# Mutational analysis of a nanobody designed against a TusA family sulfurtransferase

The target is a sulfurtransferase TusA family protein from Candidatus Rokubacteria bacterium.

Target sequence: MPGADLKLDCVGLFCPMPVLKTREAMRRLEPGQILEMTSDDPASEADVRSWTTRTGNELMEIDRNGATFRFLIRKAR

Starting nanobody, numbered sequentially along the chain: QVQLVESGGGLVQAGGSLRLSCAASGSISEDVTTGWYRQAPGKERELVAAILPDNDIYYADSVKGRFTISRDNAKNTVYLQMNSLKPEDTAVYYCNFIRDTLAPGKIRRYLYWGKGTPVTVSS

Here is the predicted structure of the unmutated complex.
């Protein structure tokens, strides 16, 4: 299981703030590096899938534990 | 500890305007995400507008073209100018500050909420 280069906790944030914070956090990463983002907003899976498709970043993994989603996202070139 | 105080709410007729203010007590620097949320009776709280630290601005589709968010960093104050108000804008409006700090391998989040200012738009 690949590890993350940066962890971002978005628990308690409302749609679309988790994706906005993900975009902001990606600016701290170099291409190929991995962000782990966690969220408990039910819209987050759809938002993250749409955002990664639109931007070309790779959604590597989605895990769900109860109401909490964990995303691993690799920054594109 | 940061405290947020909203002001400027009230009763206004449809088509009217209001300007909300949110003043922060304590030091919140320019790396803060500032936002306005609203909650109508029986509905979930929703994000209305936000300014991110890179000055990127978000508006909900329902308010685009009518509402303007701005901030005055010298006063640690954020504003919401609400024009062309509609009865469906009736809600309690809350300001929110999010401060992110970089620690090794993670971003720590600090979240602050105001107590809310009611806005009623009559038809």
């Amino acid at each position: 299981m690949p590890g993350a280069d940066l962890k971002l906790d978005c628990v308690g944030l409302f749609c679309p703030m988790p994706v906005l914070k993900t975009r902001e956090a990606m600016r701290r990463l170099e291409p190929g590096q991995i962000l782990e983002m966690t969220s408990d907003d039910p819209a987050s899976e759809a938002d993250v899938r749409s955002w990664t498709t639109r931007t070309g970043n790779e959604l590597m993994e989605i895990d769900r534990n109860g109401a909490t989603f964990r995303f691993l996202i690799r920054k594109a070139r | 500890q940061v405290q947020l105080v909203e002001s400027g709410g009230g009763l206004v007729q449809a088509g009217g305007s209001l300007r909300l203010s949110c003043a922060a007590s304590g030091s919140i620097s320019e790396d803060v995400t500032t936002g306005w949320y609203r909650q109508a009776p029986g509905k979930e709280r929703e994000l209305v507008a936000a300014i991110l630290p890179d000055n990127d601005i978000y508006y909900a589709d329902s308010v685009k073209g009518r509402f303007t968010i701005s901030r005055d960093n010298a006063k640690n104050t954020v504003y919401l100018q609400m024009n062309s108000l509609k009865p469906e804008d009736t809600a309690v409006y809350y300001c929110n500050f999010i401060r992110d700090t970089l620690a090794p391998g993670k971003i720590r989040r600090y979240l602050y909420w105001g107590k809310g200012t009611p806005v009623t738009v009559s038809s």

All structures and statements about binding here come from computation, not from experiment.

## Candidate 1

The binder's CDR3 receives Ile98→Thr and Leu111→Phe. Ile98 lies against target Leu13, Met17 and Lys21, and Leu111 shares the contact with Leu13. With these mutations, the binder is expected to bind less tightly than the starting design. No reliable pose emerges, so a disturbed hydrophobic patch is only a possible explanation.

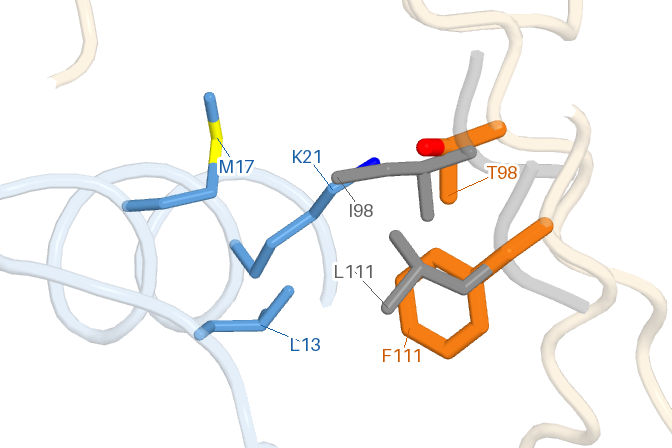
Ile98→Thr and Leu111→Phe, with old side chains in gray, new ones in orange, and target Leu13, Met17 and Lys21 in blue. The close-ups each come from a single predicted structure, whose polar contacts are dashed; the text goes by what most predictions agree on, which may be fewer bonds.

## Candidate 2

Leu52→Asp replaces a CDR2 contact with target Leu20, and Leu102→Tyr a CDR3 contact with target Arg28. With both in place, predicted binding is weaker than for the starting design. The binder cannot be placed with confidence. A carboxylate beside a leucine is plausibly unfavorable, but the tyrosine may also contribute.

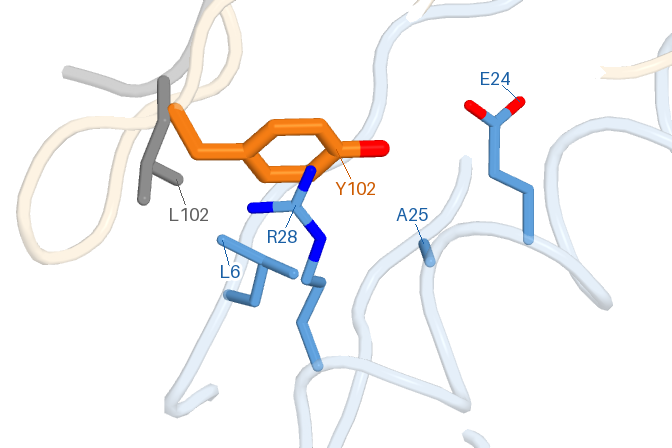
Leu102→Tyr with target Leu6, Glu24, Ala25 and Arg28.

## Candidate 3

Thr33→Ala shortens a CDR1 residue that rests on target Met17 and Lys21 and hydrogen-bonds to the lysine. Introducing it gives a large predicted decline in binding. Although the resulting pose is uncertain, alanine lacks threonine's hydroxyl and branching methyl, which suggests that the hydrogen bond, the packing or both are important.

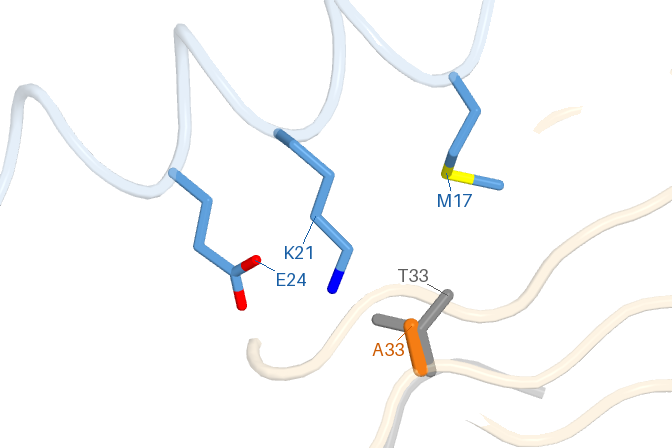
Thr33→Ala laid onto the earlier design's pose, with target Met17, Lys21 and Glu24.

## Candidate 4

The mutation is Arg109→Asn in CDR3, where arginine hydrogen-bonds to the backbone of target Asp9 and Val11 and contacts target Leu13. The modelled hold on the target is neither tighter nor looser. Asn109 keeps the Asp9 bond, and binder Ile107 gains a backbone bond to the same residue, perhaps offsetting the lost contacts. The starting design is retained.

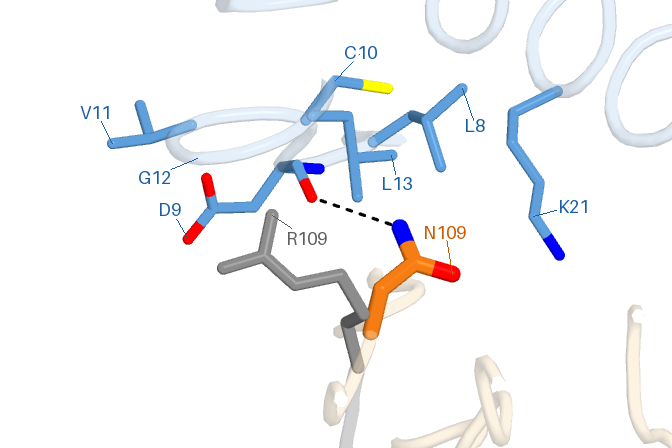
Arg109→Asn with the target stretch from Leu8 to Leu13 and target Lys21.

## Candidate 5

This candidate combines Tyr58→Met in CDR2 with Ile107→Glu in CDR3. Tyr58 covers target Pro16 and Leu20, while Ile107 sits among target Leu6, Leu8 and Ala25 and pairs with the backbone of target Lys7. With these mutations, the binder is expected to bind far less tightly. No dependable pose is available. Charge at a nonpolar site and loss of the aromatic ring are both plausible causes.

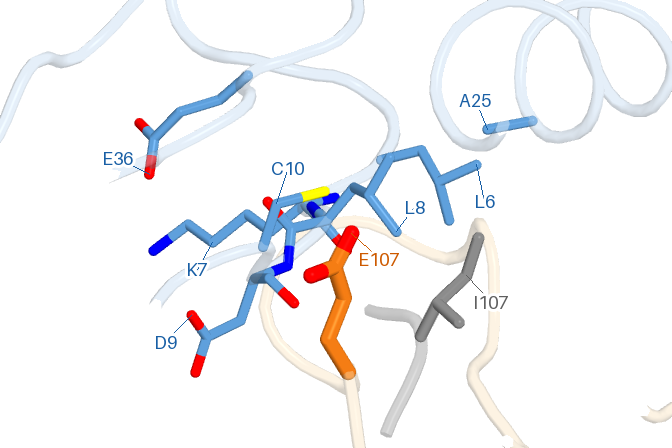
Ile107→Glu laid onto the earlier design's pose, with target residues including Leu6, Lys7, Leu8 and Ala25.

## Candidate 6

Asp31→Pro and Pro53→Ser accompany Arg109→Asn. Asp31 in CDR1 has no stable target contact, Pro53 in CDR2 touches target Glu24, and Arg109 reaches target Asp9, Val11 and Leu13. With all three in place, predicted binding is stronger, and this becomes the best design so far.

Ser53 hydrogen-bonds to target Glu24 through both side chain and backbone. Binder Asp54 adds a backbone bond to Glu24, though their negative charges now lie close. Pro31 makes no lasting contact, and binder Asn109 and Ile107 bond to target Asp9 as in candidate 4. Since Asn109 alone is neutral, the bonds around Glu24 are a reasonable explanation, but an effect of Pro31 on loop shape cannot be excluded.

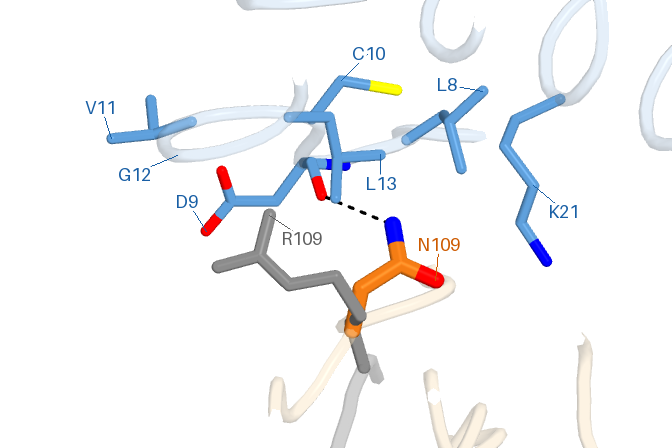
Arg109→Asn beside target Leu8 through Leu13 and Lys21.

## Candidate 7

CDR3 receives Ile98→Leu, Gly105→Pro and Asn109→Ala. Ile98 contacts target Leu13 and Met17, while Gly105 and Asn109 bond to the backbone of target Lys7 and Asp9, respectively. Introducing the set gives a computed decline in binding. Leu98 and Pro105 preserve the earlier contacts, and binder Arg108 gains a salt bridge to target Asp9, but Ala109 only grazes the target. Its lost hydrogen bond may matter, as may the stiffer loop or the altered shape at position 98.

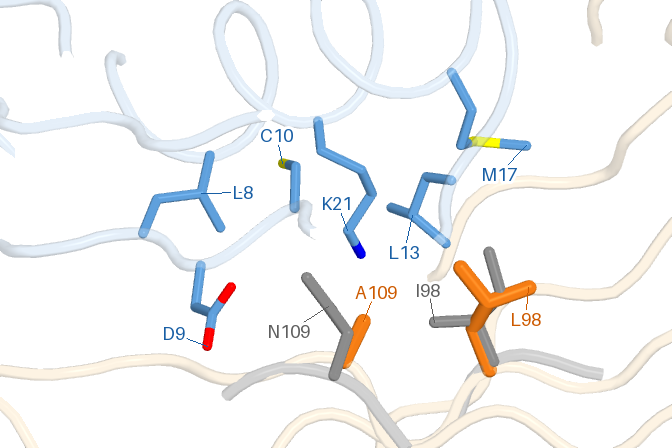
Ile98→Leu and Asn109→Ala with target residues including Asp9, Leu13, Met17 and Lys21.

## Candidate 8

The mutation is Glu30→Gly, at a CDR1 position with no persistent target contact. The predicted hold on the target is essentially unchanged. Gly30 does not engage the target either, consistent with a position that contributes little, and the mutation is not kept.

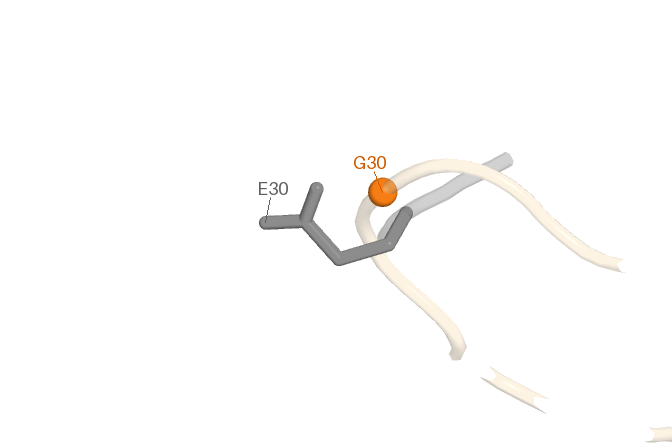
Glu30→Gly, with no target residue near enough to draw.

## Candidate 9

Ser53→Gln and Asn109→Tyr replace hydrogen-bond partners of target Glu24 and Asp9, respectively. With this pair, the binder is expected to bind about as tightly as the best design so far, which stays in place. Gln53 keeps the backbone bond to Glu24 and reaches target Lys21, while binder Asp54 loses its Glu24 bond. Tyr109 spreads over target Leu8, Asp9, Cys10, Leu13 and Lys21. Added packing may balance the lost hydrogen bonds.

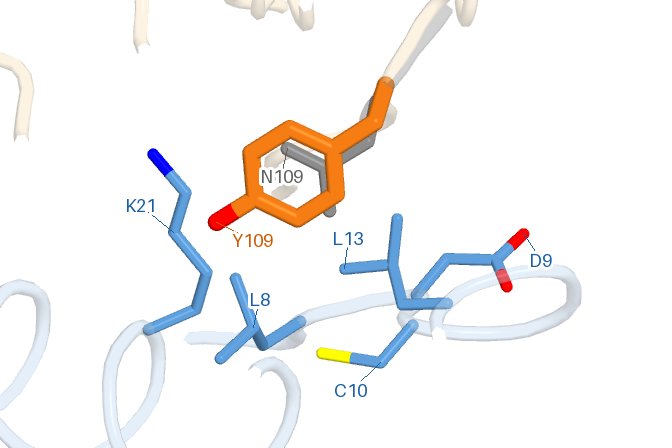
Asn109→Tyr with target Leu8, Asp9, Cys10, Leu13 and Lys21.

## Candidate 10

Ala50→Phe and Asp56→Trp put aromatic rings in CDR2. Ala50 only brushes target Met17, and Asp56 forms a salt bridge with target Arg23. With both in place, modelled binding is about the same, and neither is carried forward. Phe50 meets Met17 and Trp56 lies on target Leu20 and Arg23, but the salt bridge and binder Leu47's contact with Met17 disappear. The gains and losses appear to cancel.

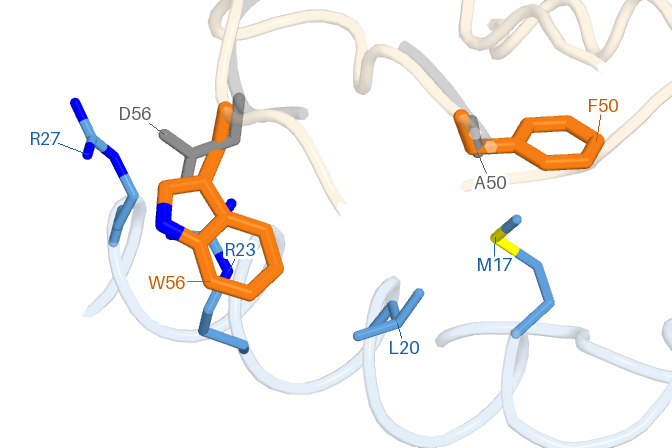
Asp56→Trp and Ala50→Phe with target Met17, Leu20, Arg23 and Arg27.

## Candidate 11

Pro104→Gly alters a CDR3 residue that has no stable contact with the target. Introducing it gives a large predicted improvement in binding, making this the best design so far. Gly104 also lacks a steady partner, so contacts do not explain the gain. One possibility is that glycine's backbone freedom lets binder residues 105 to 107 pair with the target strand at Lys7 and Asp9 with less strain.

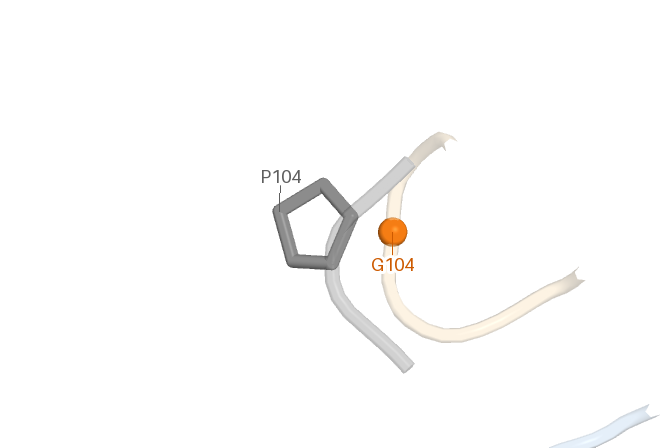
Pro104→Gly, with no target residue within drawing range.

## Candidate 12

The mutation is Leu102→Lys, at a CDR3 position that now only skims target Leu6 and Arg28. The computed hold on the target is much looser. Lys102 brings its positive charge close to Arg28, and repulsion is the likely cause. Even a position with little direct contact can evidently be sensitive to charge.

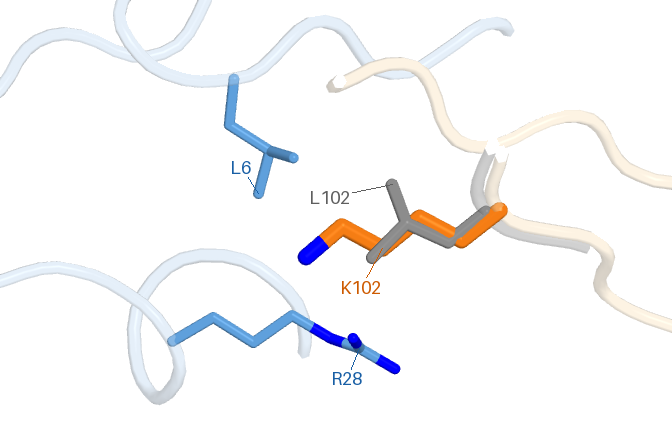
Leu102→Lys with target Leu6 and Arg28.

## Candidate 13

This candidate carries Tyr58→Asn, Ile98→Glu and Asn109→His. Tyr58 contacts target Pro16 and Leu20, Ile98 target Met17, and Asn109 the backbone of target Asp9. With these mutations, the binder is expected to bind far less tightly.

Asn58 retains only Leu20, Glu98 forms a salt bridge with target Lys21, and His109 trades the Asp9 bond for contact with target Leu13 and Lys21. Binder positions 33 and 98 both lose Met17. The new ion pair probably cannot repay the lost packing and hydrogen bond, although no single mutation can be blamed.

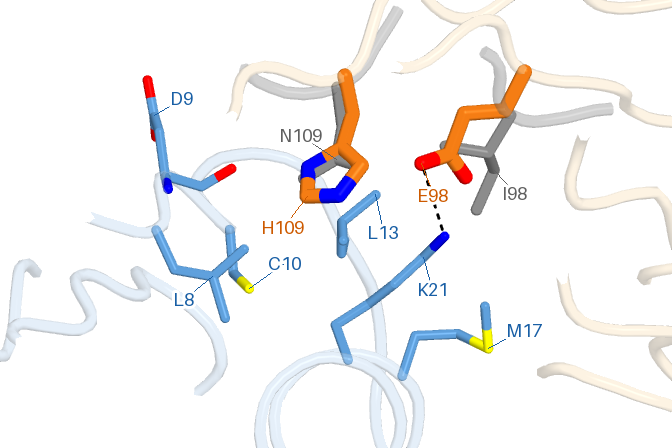
Asn109→His and Ile98→Glu with target residues including Asp9, Leu13, Met17 and Lys21.

## Candidate 14

CDR3 receives Lys106→Thr and Leu111→Pro. Lys106 lies along target Lys7 and Asp9, and Leu111 touches target Leu13. With both in place, predicted binding is stronger, and the pair joins the best design so far.

Thr106 keeps the Lys7 contact and Pro111 stays on Leu13, which binder Ile98 and Asn109 now also touch. Framework Tyr37 gains a hydrogen bond to the backbone of target Phe14. Closer packing around this target loop may be responsible, as may the removal of a positive charge beside Lys7.

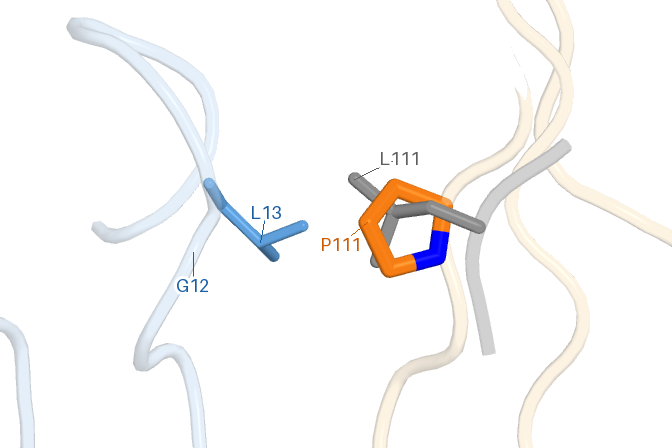
Leu111→Pro with target Gly12 and Leu13.

## Candidate 15

The mutations are Ser53→Tyr, Ile107→Leu and Arg108→Gly. Ser53 hydrogen-bonds to target Glu24, Ile107 lies along the target strand from Leu6 to Asp9, and Arg108 forms a salt bridge with Asp9. Introducing them gives a steep decline in modelled binding. Tyr53 touches Glu24 without hydrogen bonds, and Gly108 hardly reaches Asp9. Leu107 preserves the strand contacts and adds target Arg28, so the lost polar interactions are the more likely cause.

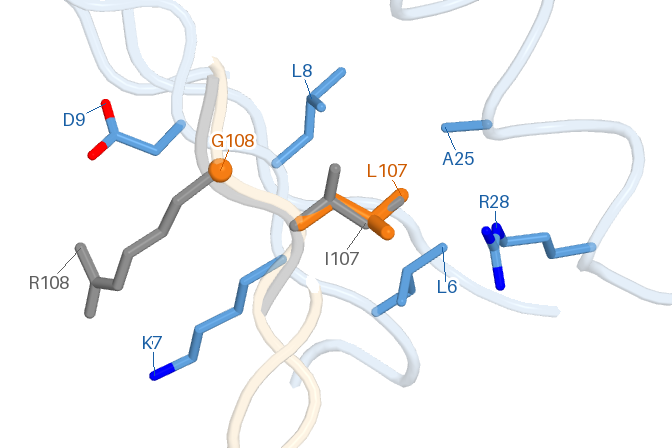
Ile107→Leu and Arg108→Gly with target Leu6 through Asp9, Ala25 and Arg28.

## Candidate 16

The mutations are Ala50→Leu, Asp54→Tyr and Tyr58→Phe, all in CDR2. Ala50 grazes target Met17, Asp54 bonds to target Glu24 and forms a salt bridge with target Arg27, and Tyr58 covers target Pro16 and Leu20. The predicted hold on the target is much looser.

Leu50 gains contact with Met17 as binder Leu47 loses it. Tyr54 merely rests against Arg27, and Phe58 has no steady partner. The losses at positions 54 and 58 could each contribute.

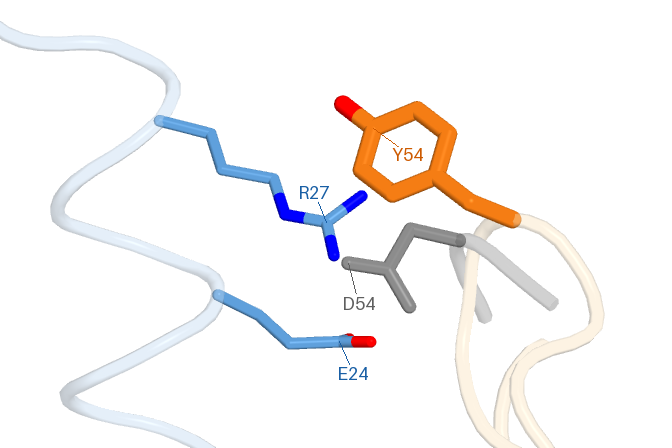
Asp54→Tyr with target Glu24 and Arg27.

## Candidate 17

Ser53→Lys and Asp54→Phe replace hydrogen-bond partners of target Glu24, the second of which also pairs with target Arg27. With these mutations, the binder is expected to bind about as tightly, and they are not retained.

Lys53 keeps a backbone bond to Glu24 but approaches the like charge of target Arg28, while Phe54 lies across Glu24 and Arg27. New packing and relief of the repulsion between Asp54 and Glu24 may compensate for the lost bonds. The salt bridge from position 54 therefore seems replaceable.

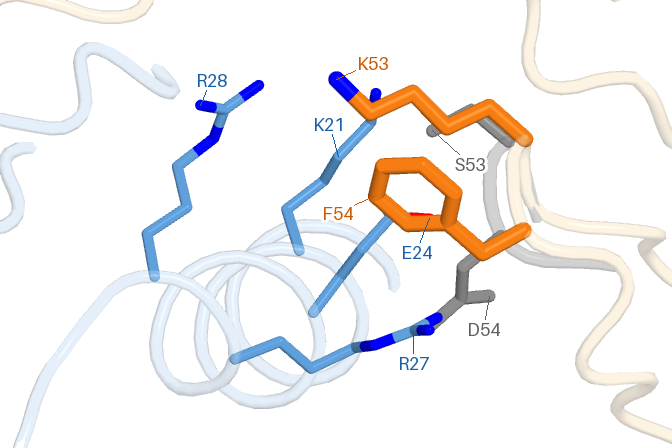
Asp54→Phe and Ser53→Lys with target Lys21, Glu24, Arg27 and Arg28.

## Candidate 18

Asn109→Asp adds a charge with little change in shape. Asn109 hydrogen-bonds to target Lys21 and the backbone of target Asp9, and touches target Leu13. With the mutation in place, computed binding is far weaker than for the best design so far.

Asp109 keeps Leu13 and forms a salt bridge with Lys21, but now bonds to Asp9 through its own backbone. Unlike an amide, a carboxylate cannot donate a hydrogen bond, and the cost of shedding its water probably outweighs the new ion pair.

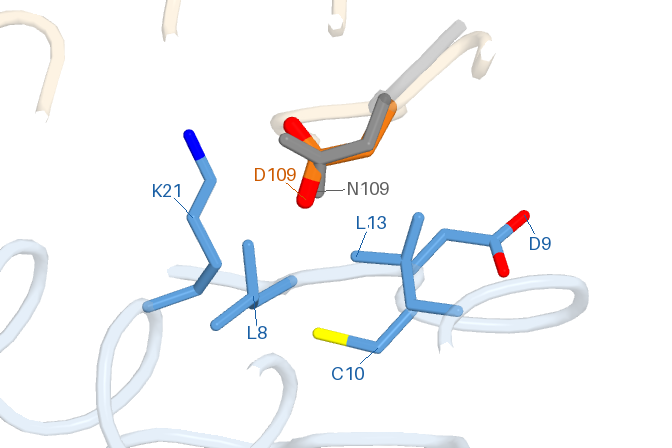
Asn109→Asp with target Leu8, Asp9, Cys10, Leu13 and Lys21.

## Final design and target preferences

Candidate 14 is the best design overall and is predicted to bind far more tightly than the starting nanobody, with a confidently modelled interface. It carries Asp31→Pro, Pro53→Ser, Pro104→Gly, Lys106→Thr, Arg109→Asn and Leu111→Pro.

Final sequence: QVQLVESGGGLVQAGGSLRLSCAASGSISEPVTTGWYRQAPGKERELVAAILSDNDIYYADSVKGRFTISRDNAKNTVYLQMNSLKPEDTAVYYCNFIRDTLAGGTIRNYPYWGKGTPVTVSS

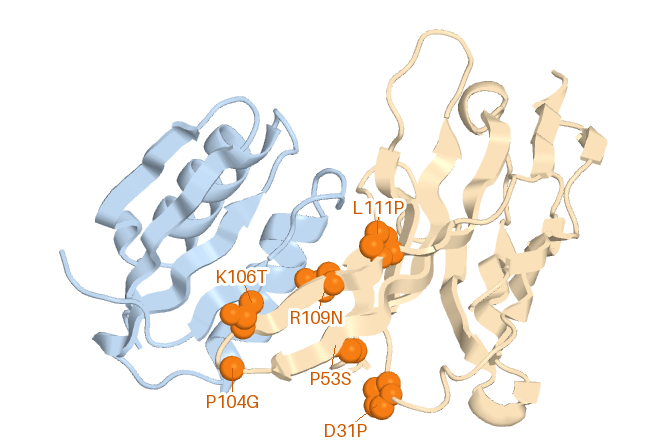
The final complex, with the target in pale blue, the binder in pale orange and side chains that differ from the start as orange spheres.

The predictions favor a CDR3 that pairs its backbone with target Lys7 and Asp9 through binder Gly105 and Ile107. A nonpolar side chain at 107 covers target Leu6 and Leu8, and binder Arg108 complements Asp9. Glycine at binder position 104 gives the clearest gain from a single mutation, despite making no steady contact.

They also favor nonpolar cover for target Leu13, Phe14, Pro16, Met17 and Leu20. This comes from binder Leu52, Tyr58, Ile98 and Pro111, which are only varied in combinations, and from unchanged framework residues including Tyr37, Leu47 and Trp113. Along the target helix, binder Thr33, Asp100 and Asn109 engage Lys21, binder Ser53 donates hydrogen bonds to Glu24, and binder Asp54 and Asp56 face the arginines at 23 and 27. Binder positions 53, 54, 56 and 109 accept larger side chains in some combinations, without a predicted gain.

The predictions weigh most clearly against alanine at binder position 33, lysine at 102 and aspartate at 109. Combined mutations also argue against acidic residues at the nonpolar positions 52, 98 and 107, and against replacing Tyr58. In these models, preserving packing and hydrogen bonds is favored over adding another salt bridge to target Lys21.